At the heart of this site sat an aspartate, a lone negative charge on a loop just beyond a helix crowded with aromatic rings. It belonged to the target, a sulfurtransferase from Saccharospirillaceae, and the binder was an antibody Fv. Every structure and outcome here came from computation, and none was measured.

The target sequence was: MSLTTDHQGFLLDAQHWTDDWAGATAGALGLPWQELDQQLVAALRQFYFTFDLSPPMRPLVKHIKTEFGPDIGNSIWLMHRYGESPARALALLAGLPKPKNCL

The starting design was: VH: EVQLVESGGGLVQPGGSLRLSCAASGFTFSSYSMTWVRQAPGKGLEWVSYIIRYNNNTYYADSVKGRFTISRDNSKNTLYLQMNSLRAEDTAVYYCARVYTRRNERYIDVWGQGTLVTVSS VL: DIQMTQSPSSLSASVGDRVTITCQASQDVVGYLNWYQQKPGKAPKLLIYDVSKLHTGVPSRFSGSGSGTDFTFTISSLQPEDIATYYCQQFYLGSMTFGQGTKVEIK

That aspartate was Asp52. Target residues carry no prefix, while H: and L: mark the antibody's heavy and light chains, each numbered sequentially. The starting design served as our first running best.

We began with H:Asn55Leu + L:Val30Ile + L:Gly31Asn. H:Asn55 had hydrogen-bonded to the Phe49 backbone, L:Val30 had rested on Pro56, and L:Gly31 had grazed Lys100. With these edits introduced, the predicted complex was weaker, and we kept the starting design. The isoleucine added Pro59 and the backbone of L:Asn31 bonded to Lys100, but leucine could not replace the bond to Phe49, which may have outweighed those gains.

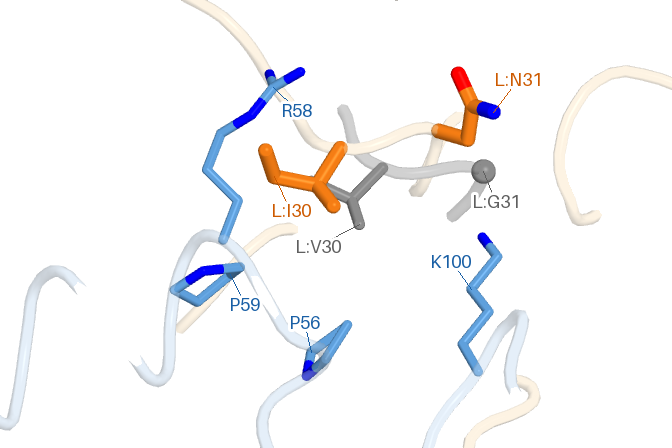
L:Val30Ile and L:Gly31Asn are shown near Pro56, Pro59 and Lys100, with old side chains gray, new ones orange and target residues blue. These views use one predicted model apiece and draw its polar contacts as dashes; only those that persist from model to model count as bonds in the text.

Next came H:Asn104Gln + L:Val30Met. H:Asn104, in CDR-H3, had touched Leu53, Ser54 and Pro97 and hydrogen-bonded to Ser54 and the Lys98 backbone; L:Val30 had reached only Pro56. The pair helped predicted binding and became the running best. Glutamine kept Pro97 and the Ser54 backbone bond, methionine lay against Arg58 and Pro59, and H:Arg53 gained a bond to Tyr48. Methionine's longer reach plausibly suited that helix, though either edit could have been responsible.

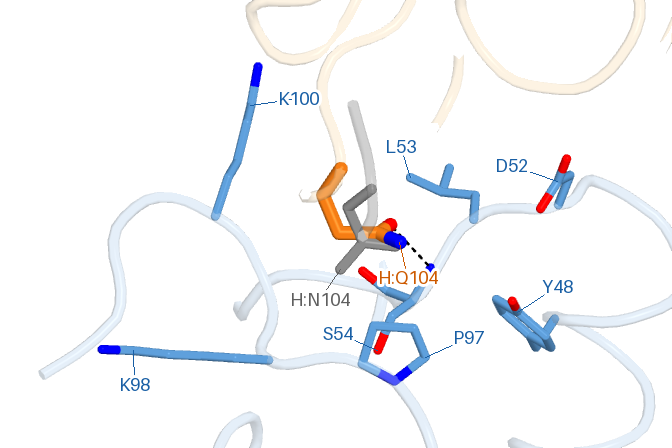
H:Asn104Gln is shown with Leu53, Ser54, Pro97 and Lys98.

Then we tried H:Tyr59Lys + L:Leu93Asn. The tyrosine had bonded to the Thr50 backbone and leaned on Phe51, while the leucine had covered Phe47 and Phe51. In their presence, modelled binding appeared greatly diminished. Lysine hardly met the target, asparagine lost Phe47, and H:Ile52 slipped off Phe51. Polar side chains were probably poor company for these exposed rings.

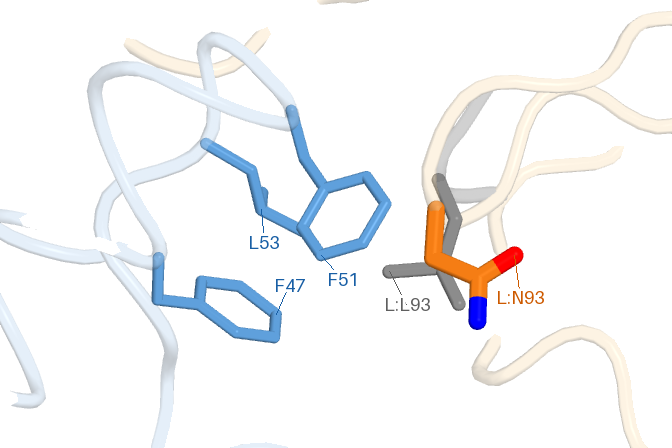
L:Leu93Asn is shown with Phe47, Phe51 and Leu53.

In H:Ser33Ile + H:Arg102Pro, the serine had only brushed Asp52 and the arginine had made no lasting contact. The mutant's predicted affinity came out ahead of the running best, so both edits were carried forward. Isoleucine packed against Asp52, the H:Arg53 backbone bonded to it as H:Thr101 let go, and H:Asn57 found the Thr50 backbone. Isoleucine may have filled a gap, while proline, which made no steady contact, may have stiffened CDR-H3.

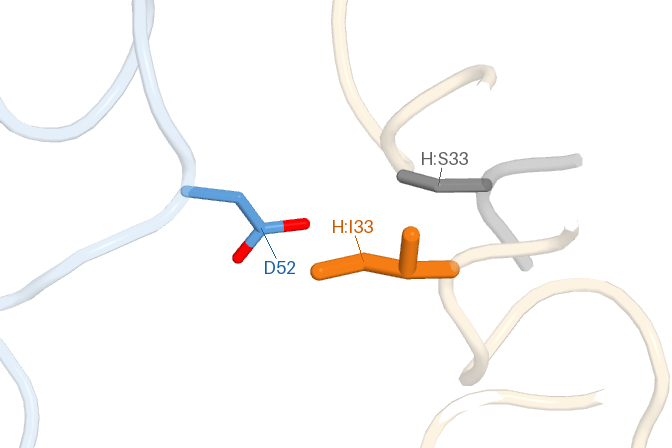
H:Ser33Ile is shown beside Asp52.

H:Tyr59Ile + L:Tyr32Gly replaced the tyrosine at Thr50 and Phe51 and another that spanned Leu53, Pro56 and Lys100. The change sharply decreased computed affinity. Isoleucine still touched Phe51 but had no hydroxyl for Thr50, and glycine offered no lasting contact. A new salt bridge from H:Glu105 to Lys100 apparently could not repay the loss of the rings.

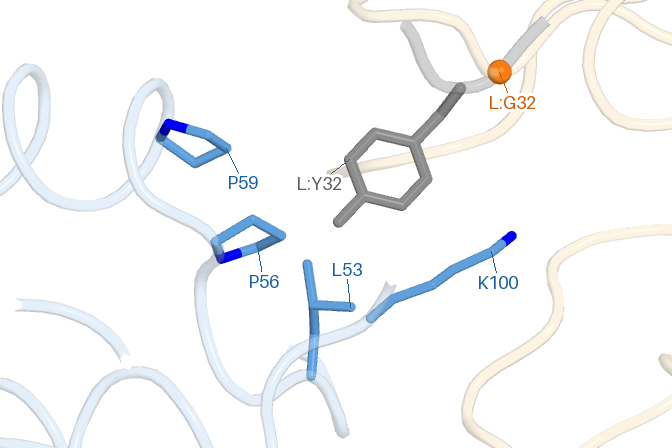
L:Tyr32Gly is shown with Leu53, Pro56 and Lys100.

L:Tyr32Ser + L:Leu93Ser revisited that light-chain tyrosine, along with the leucine on Phe47 and Phe51. With the serines in place, the predicted complex was weaker. L:Ser32 hydrogen-bonded to Lys100 but left Leu53 and Pro56, and L:Ser93 kept only Phe51. Both positions seemed to need more nonpolar surface than serine has.

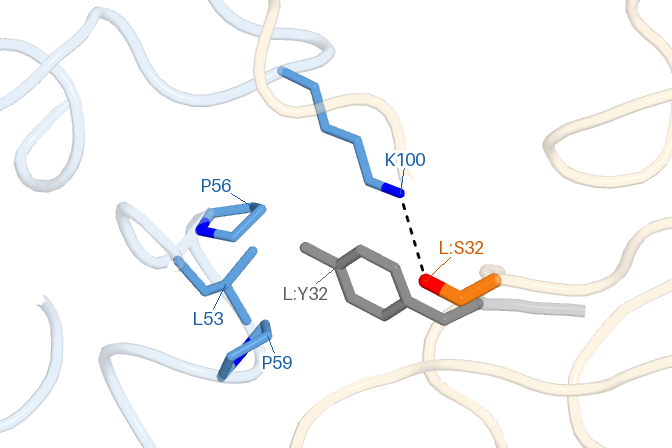
L:Tyr32Ser is shown with Leu53, Pro56 and Lys100.

We moved to H:Ile52Thr + H:Gln104Asn. The isoleucine had sat against Phe51 and Asp52, and the glutamine against Ser54 and Pro97. This combination hurt predicted binding. Threonine, smaller and more polar, lost Phe51, while asparagine kept the Ser54 backbone bond but traded Pro97 for Leu53. Thinner cover over Phe51 was a likely contributor.

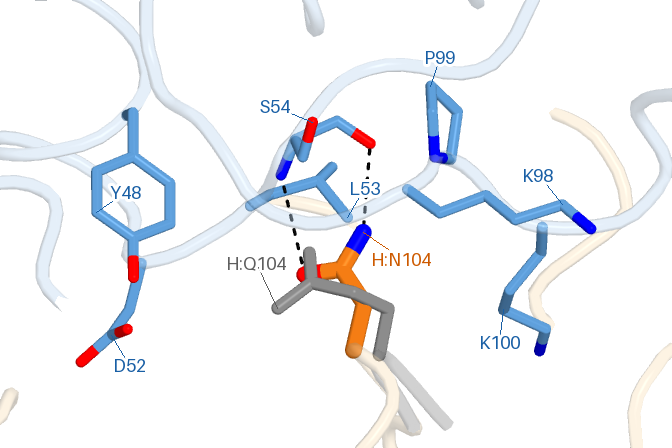
H:Gln104Asn is shown with Leu53, Ser54 and Lys98.

H:Tyr59Leu + H:Arg106Lys + L:Asp28Glu followed. Besides the tyrosine on Thr50 and Phe51, it changed an arginine that had touched Leu53 and bonded to the Phe51 and Asp52 backbone, and an aspartate paired with Arg58. Modelled binding appeared diminished. Glutamate preserved the salt bridge, but leucine fell out of contact and lysine lost the backbone bonds. Arginine's broad, flat set of hydrogen-bond donors probably offered something that charge alone could not.

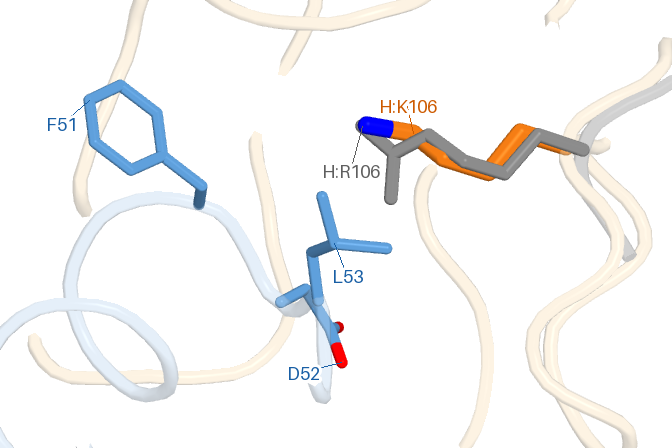
H:Arg106Lys is shown with Phe51, Asp52 and Leu53.

For H:Tyr54Arg + L:Asp50Tyr, the old tyrosine had nestled among Gln15, Tyr48, Phe49 and Asp52, bonding to Tyr48, and the aspartate had formed a salt bridge with Lys100. Predicted affinity came out far behind the running best. Arginine found no stable partner, even with Asp52 in the neighborhood, and the new tyrosine touched Lys100 without matching its charge. Losing both an aromatic anchor and a charge pair was the likely cost.

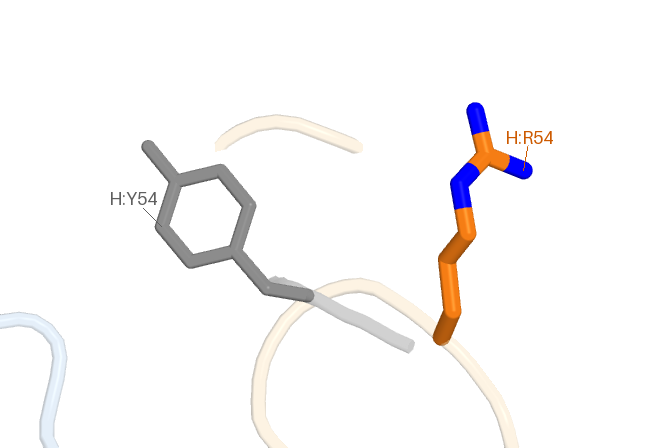
H:Tyr54Arg is shown with the old binder laid onto the new pose and no target residue close enough to be drawn.

H:Tyr54Met + L:Asp28Trp + L:Met30Asp altered the same tyrosine, the aspartate paired with Arg58, and the methionine, by then lying along Arg58, Pro59 and Lys62. These edits decreased computed affinity. H:Met54 lost Gln15 and the Tyr48 bond, and tryptophan merely rested on Arg58. L:Asp30 formed salt bridges with Arg58 and Lys62, but such exposed pairs compete with water and may have repaid little of the lost packing.

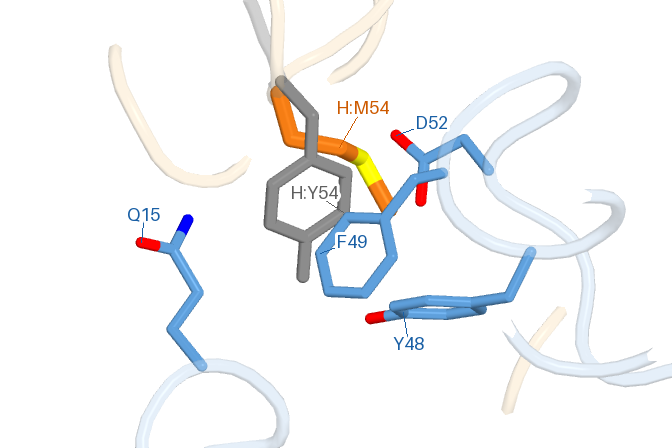
H:Tyr54Met is shown with Gln15, Tyr48, Phe49 and Asp52.

L:Met30Gln + L:Tyr92Leu changed that methionine again, plus a tyrosine lying across Leu53 and Pro59. Once they were introduced, the predicted complex was weaker. Glutamine made ample contact, including a bond to the Arg58 backbone, but L:Leu92 held only Pro59. L:Leu93 also left Phe47, and H:Arg106 lost its Phe51 bond, so the cost may have lain in disturbing the neighbors.

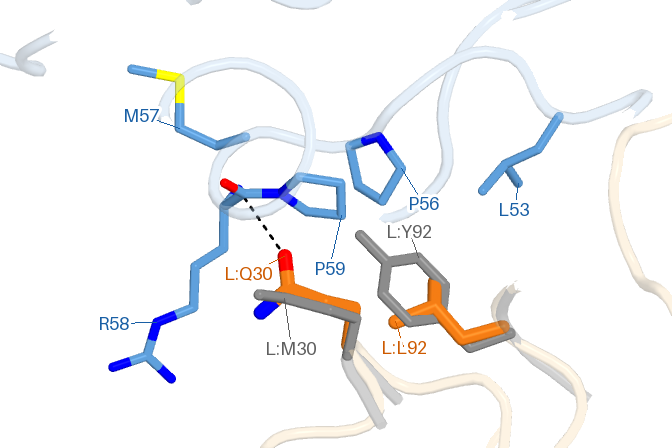
L:Met30Gln and L:Tyr92Leu are shown near Leu53, Pro56, Arg58 and Pro59, with the old binder laid onto the new pose.

Then came H:Tyr54Trp + H:Tyr100Asn + L:Leu93Ile. H:Tyr54 had occupied the patch around Tyr48 and Phe49, H:Tyr100 had had no consistent contact, and L:Leu93 had covered Phe47 and Phe51. The set helped predicted binding and became the running best. Tryptophan kept the tyrosine's neighbors and hydrogen-bonded to Asp52 instead of Tyr48, while isoleucine held both phenylalanines. H:Asn100 stayed clear of the target, but nearby H:Gln104 spread onto Pro99 and Lys100. A large ring bearing a donor plausibly suited the aromatic patch, though no edit could be credited alone.

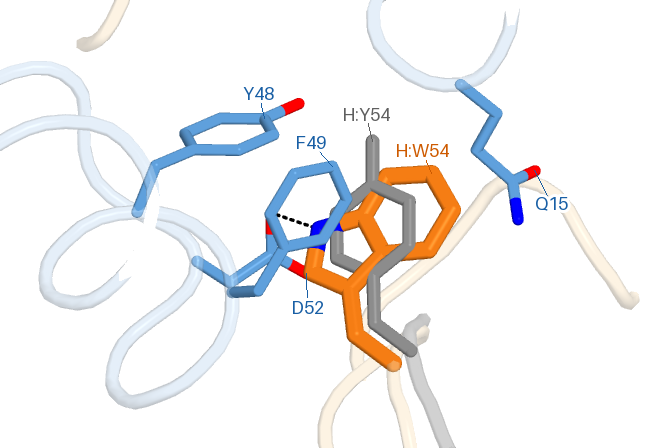
H:Tyr54Trp is shown with Gln15, Tyr48, Phe49 and Asp52.

In H:Ile52Leu + H:Arg106Glu, the isoleucine had packed against Phe51 and Asp52, and the arginine had bonded to their backbone. Modelled binding appeared greatly diminished. Leucine kept both neighbors, but glutamate lost the bonds, and those from H:Trp54 and the H:Arg53 backbone to Asp52 vanished too. Glutamate cannot donate to backbone carbonyls and probably repelled Asp52, making it the stronger suspect.

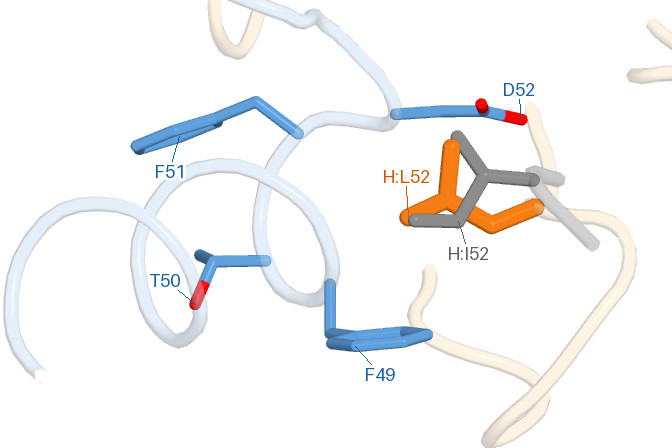
H:Ile52Leu is shown with Thr50, Phe51 and Asp52.

H:Gln104Ala + L:Asp50Leu replaced the glutamine that touched Ser54, Pro97, Pro99 and Lys100, and the aspartate that held Lys100 and Asn101. Predicted affinity came out behind the running best. Alanine lost touch with the target, and leucine rested on Lys100 with no polar bond. L:Gly31 and L:Tyr32 also released Lys100, suggesting a looser grip on that whole loop.

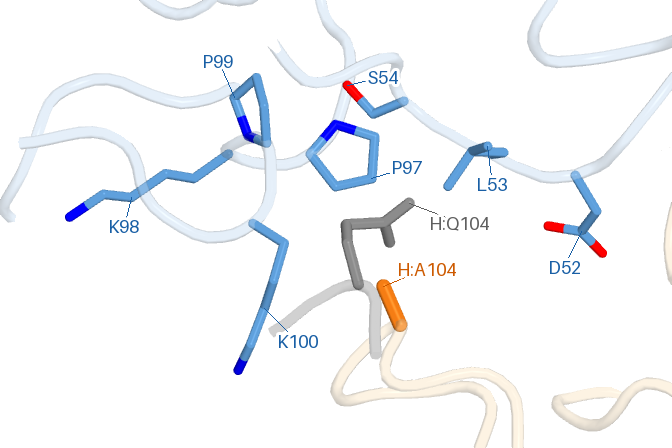
H:Gln104Ala is shown with Ser54, Pro97, Pro99 and Lys100.

With H:Ile33Tyr + H:Ile52Phe, rings replaced the isoleucines flanking Asp52, of which H:Ile52 had also touched Phe51. The change steeply decreased computed affinity. Tyrosine bonded to Asp52 and phenylalanine added Thr50, yet H:Arg53 lost its hydrogen bonds to Tyr48 and Asp52, and H:Trp54 left Gln15. The extra bulk likely displaced well-seated neighbors.

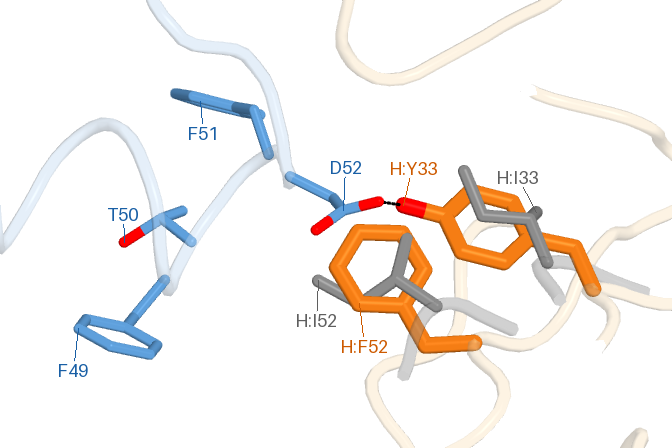
H:Ile52Phe and H:Ile33Tyr are shown with Thr50, Phe51 and Asp52.

H:Ile52Tyr + L:Tyr32Glu changed the isoleucine on Phe51 and Asp52 and the tyrosine across Leu53, Pro56 and Lys100. With these introduced, the predicted complex was much weaker. H:Tyr52 reached Phe49 and bonded to the Asp52 backbone, but H:Arg53, H:Trp54 and H:Asn57 each lost a hydrogen bond, again suggesting crowding. Glutamate paired with Lys100 while abandoning Leu53 and Pro56.

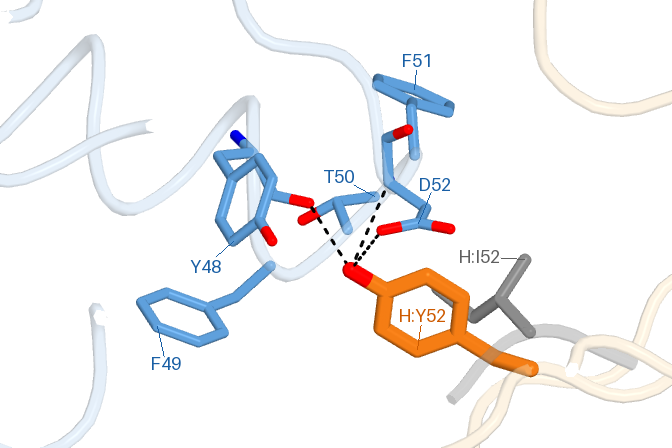
H:Ile52Tyr is shown with Phe49, Thr50, Phe51 and Asp52.

We also tested H:Asn57Gln + H:Arg103Met. The asparagine had bonded to the Thr50 backbone, and the arginine had skimmed Lys98, Pro99 and Lys100. The pair neither helped nor hurt predicted binding, and the running best stood. Glutamine lost the bond, methionine stayed peripheral, and H:Ile52 picked up Thr50. Perhaps that bond mattered little, or the new packing offset it.

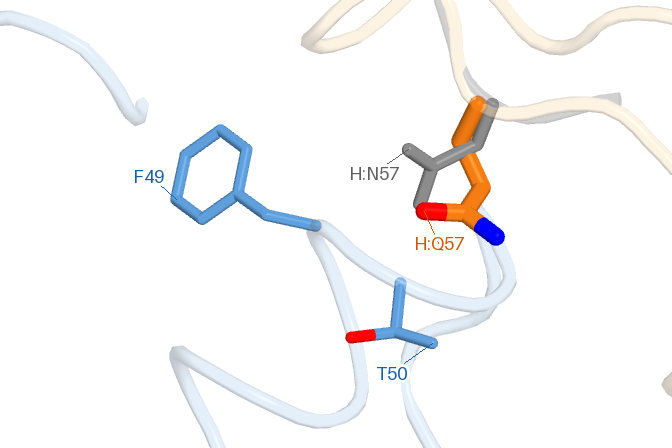
H:Asn57Gln is shown with Phe49 and Thr50.

The best design overall therefore carried H:Ser33Ile + H:Tyr54Trp + H:Tyr100Asn + H:Arg102Pro + H:Asn104Gln + L:Val30Met + L:Leu93Ile. It was predicted to bind far better than the start, with a confidently modelled interface.

Its sequence was: VH: EVQLVESGGGLVQPGGSLRLSCAASGFTFSSYIMTWVRQAPGKGLEWVSYIIRWNNNTYYADSVKGRFTISRDNSKNTLYLQMNSLRAEDTAVYYCARVNTPRQERYIDVWGQGTLVTVSS VL: DIQMTQSPSSLSASVGDRVTITCQASQDVMGYLNWYQQKPGKAPKLLIYDVSKLHTGVPSRFSGSGSGTDFTFTISSLQPEDIATYYCQQFYIGSMTFGQGTKVEIK

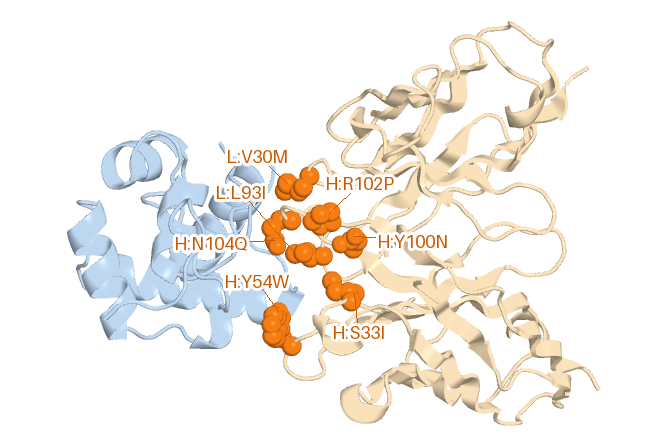
The whole final complex is shown with the target pale blue, the binder pale orange and side chains that differ from the start as orange spheres.

So what did this target want? Since edits always came in groups, each preference remains an inference. Around Asp52, the predictions favored hydrogen-bond donors and compact packing: arginines at H:53 and H:106, a large aromatic at H:54, and isoleucines at H:33 and H:52. At Phe47, Thr50 and Phe51, they favored tyrosine at H:59 and a branched nonpolar residue at L:93. Along Leu53, Pro56 and Pro59, they favored tyrosines at L:32 and L:92 and methionine at L:30. At the rim, they favored acids at L:28 and L:50, facing Arg58 and Lys100, and glutamine at H:104, reaching the Ser54 backbone.

The predictions argued against rings crowded into H:33 and H:52, against lysine or glutamate at H:106, and against small or polar replacements over the hydrophobic patches. Above all, they discouraged giving up broad packing to gain an exposed salt bridge.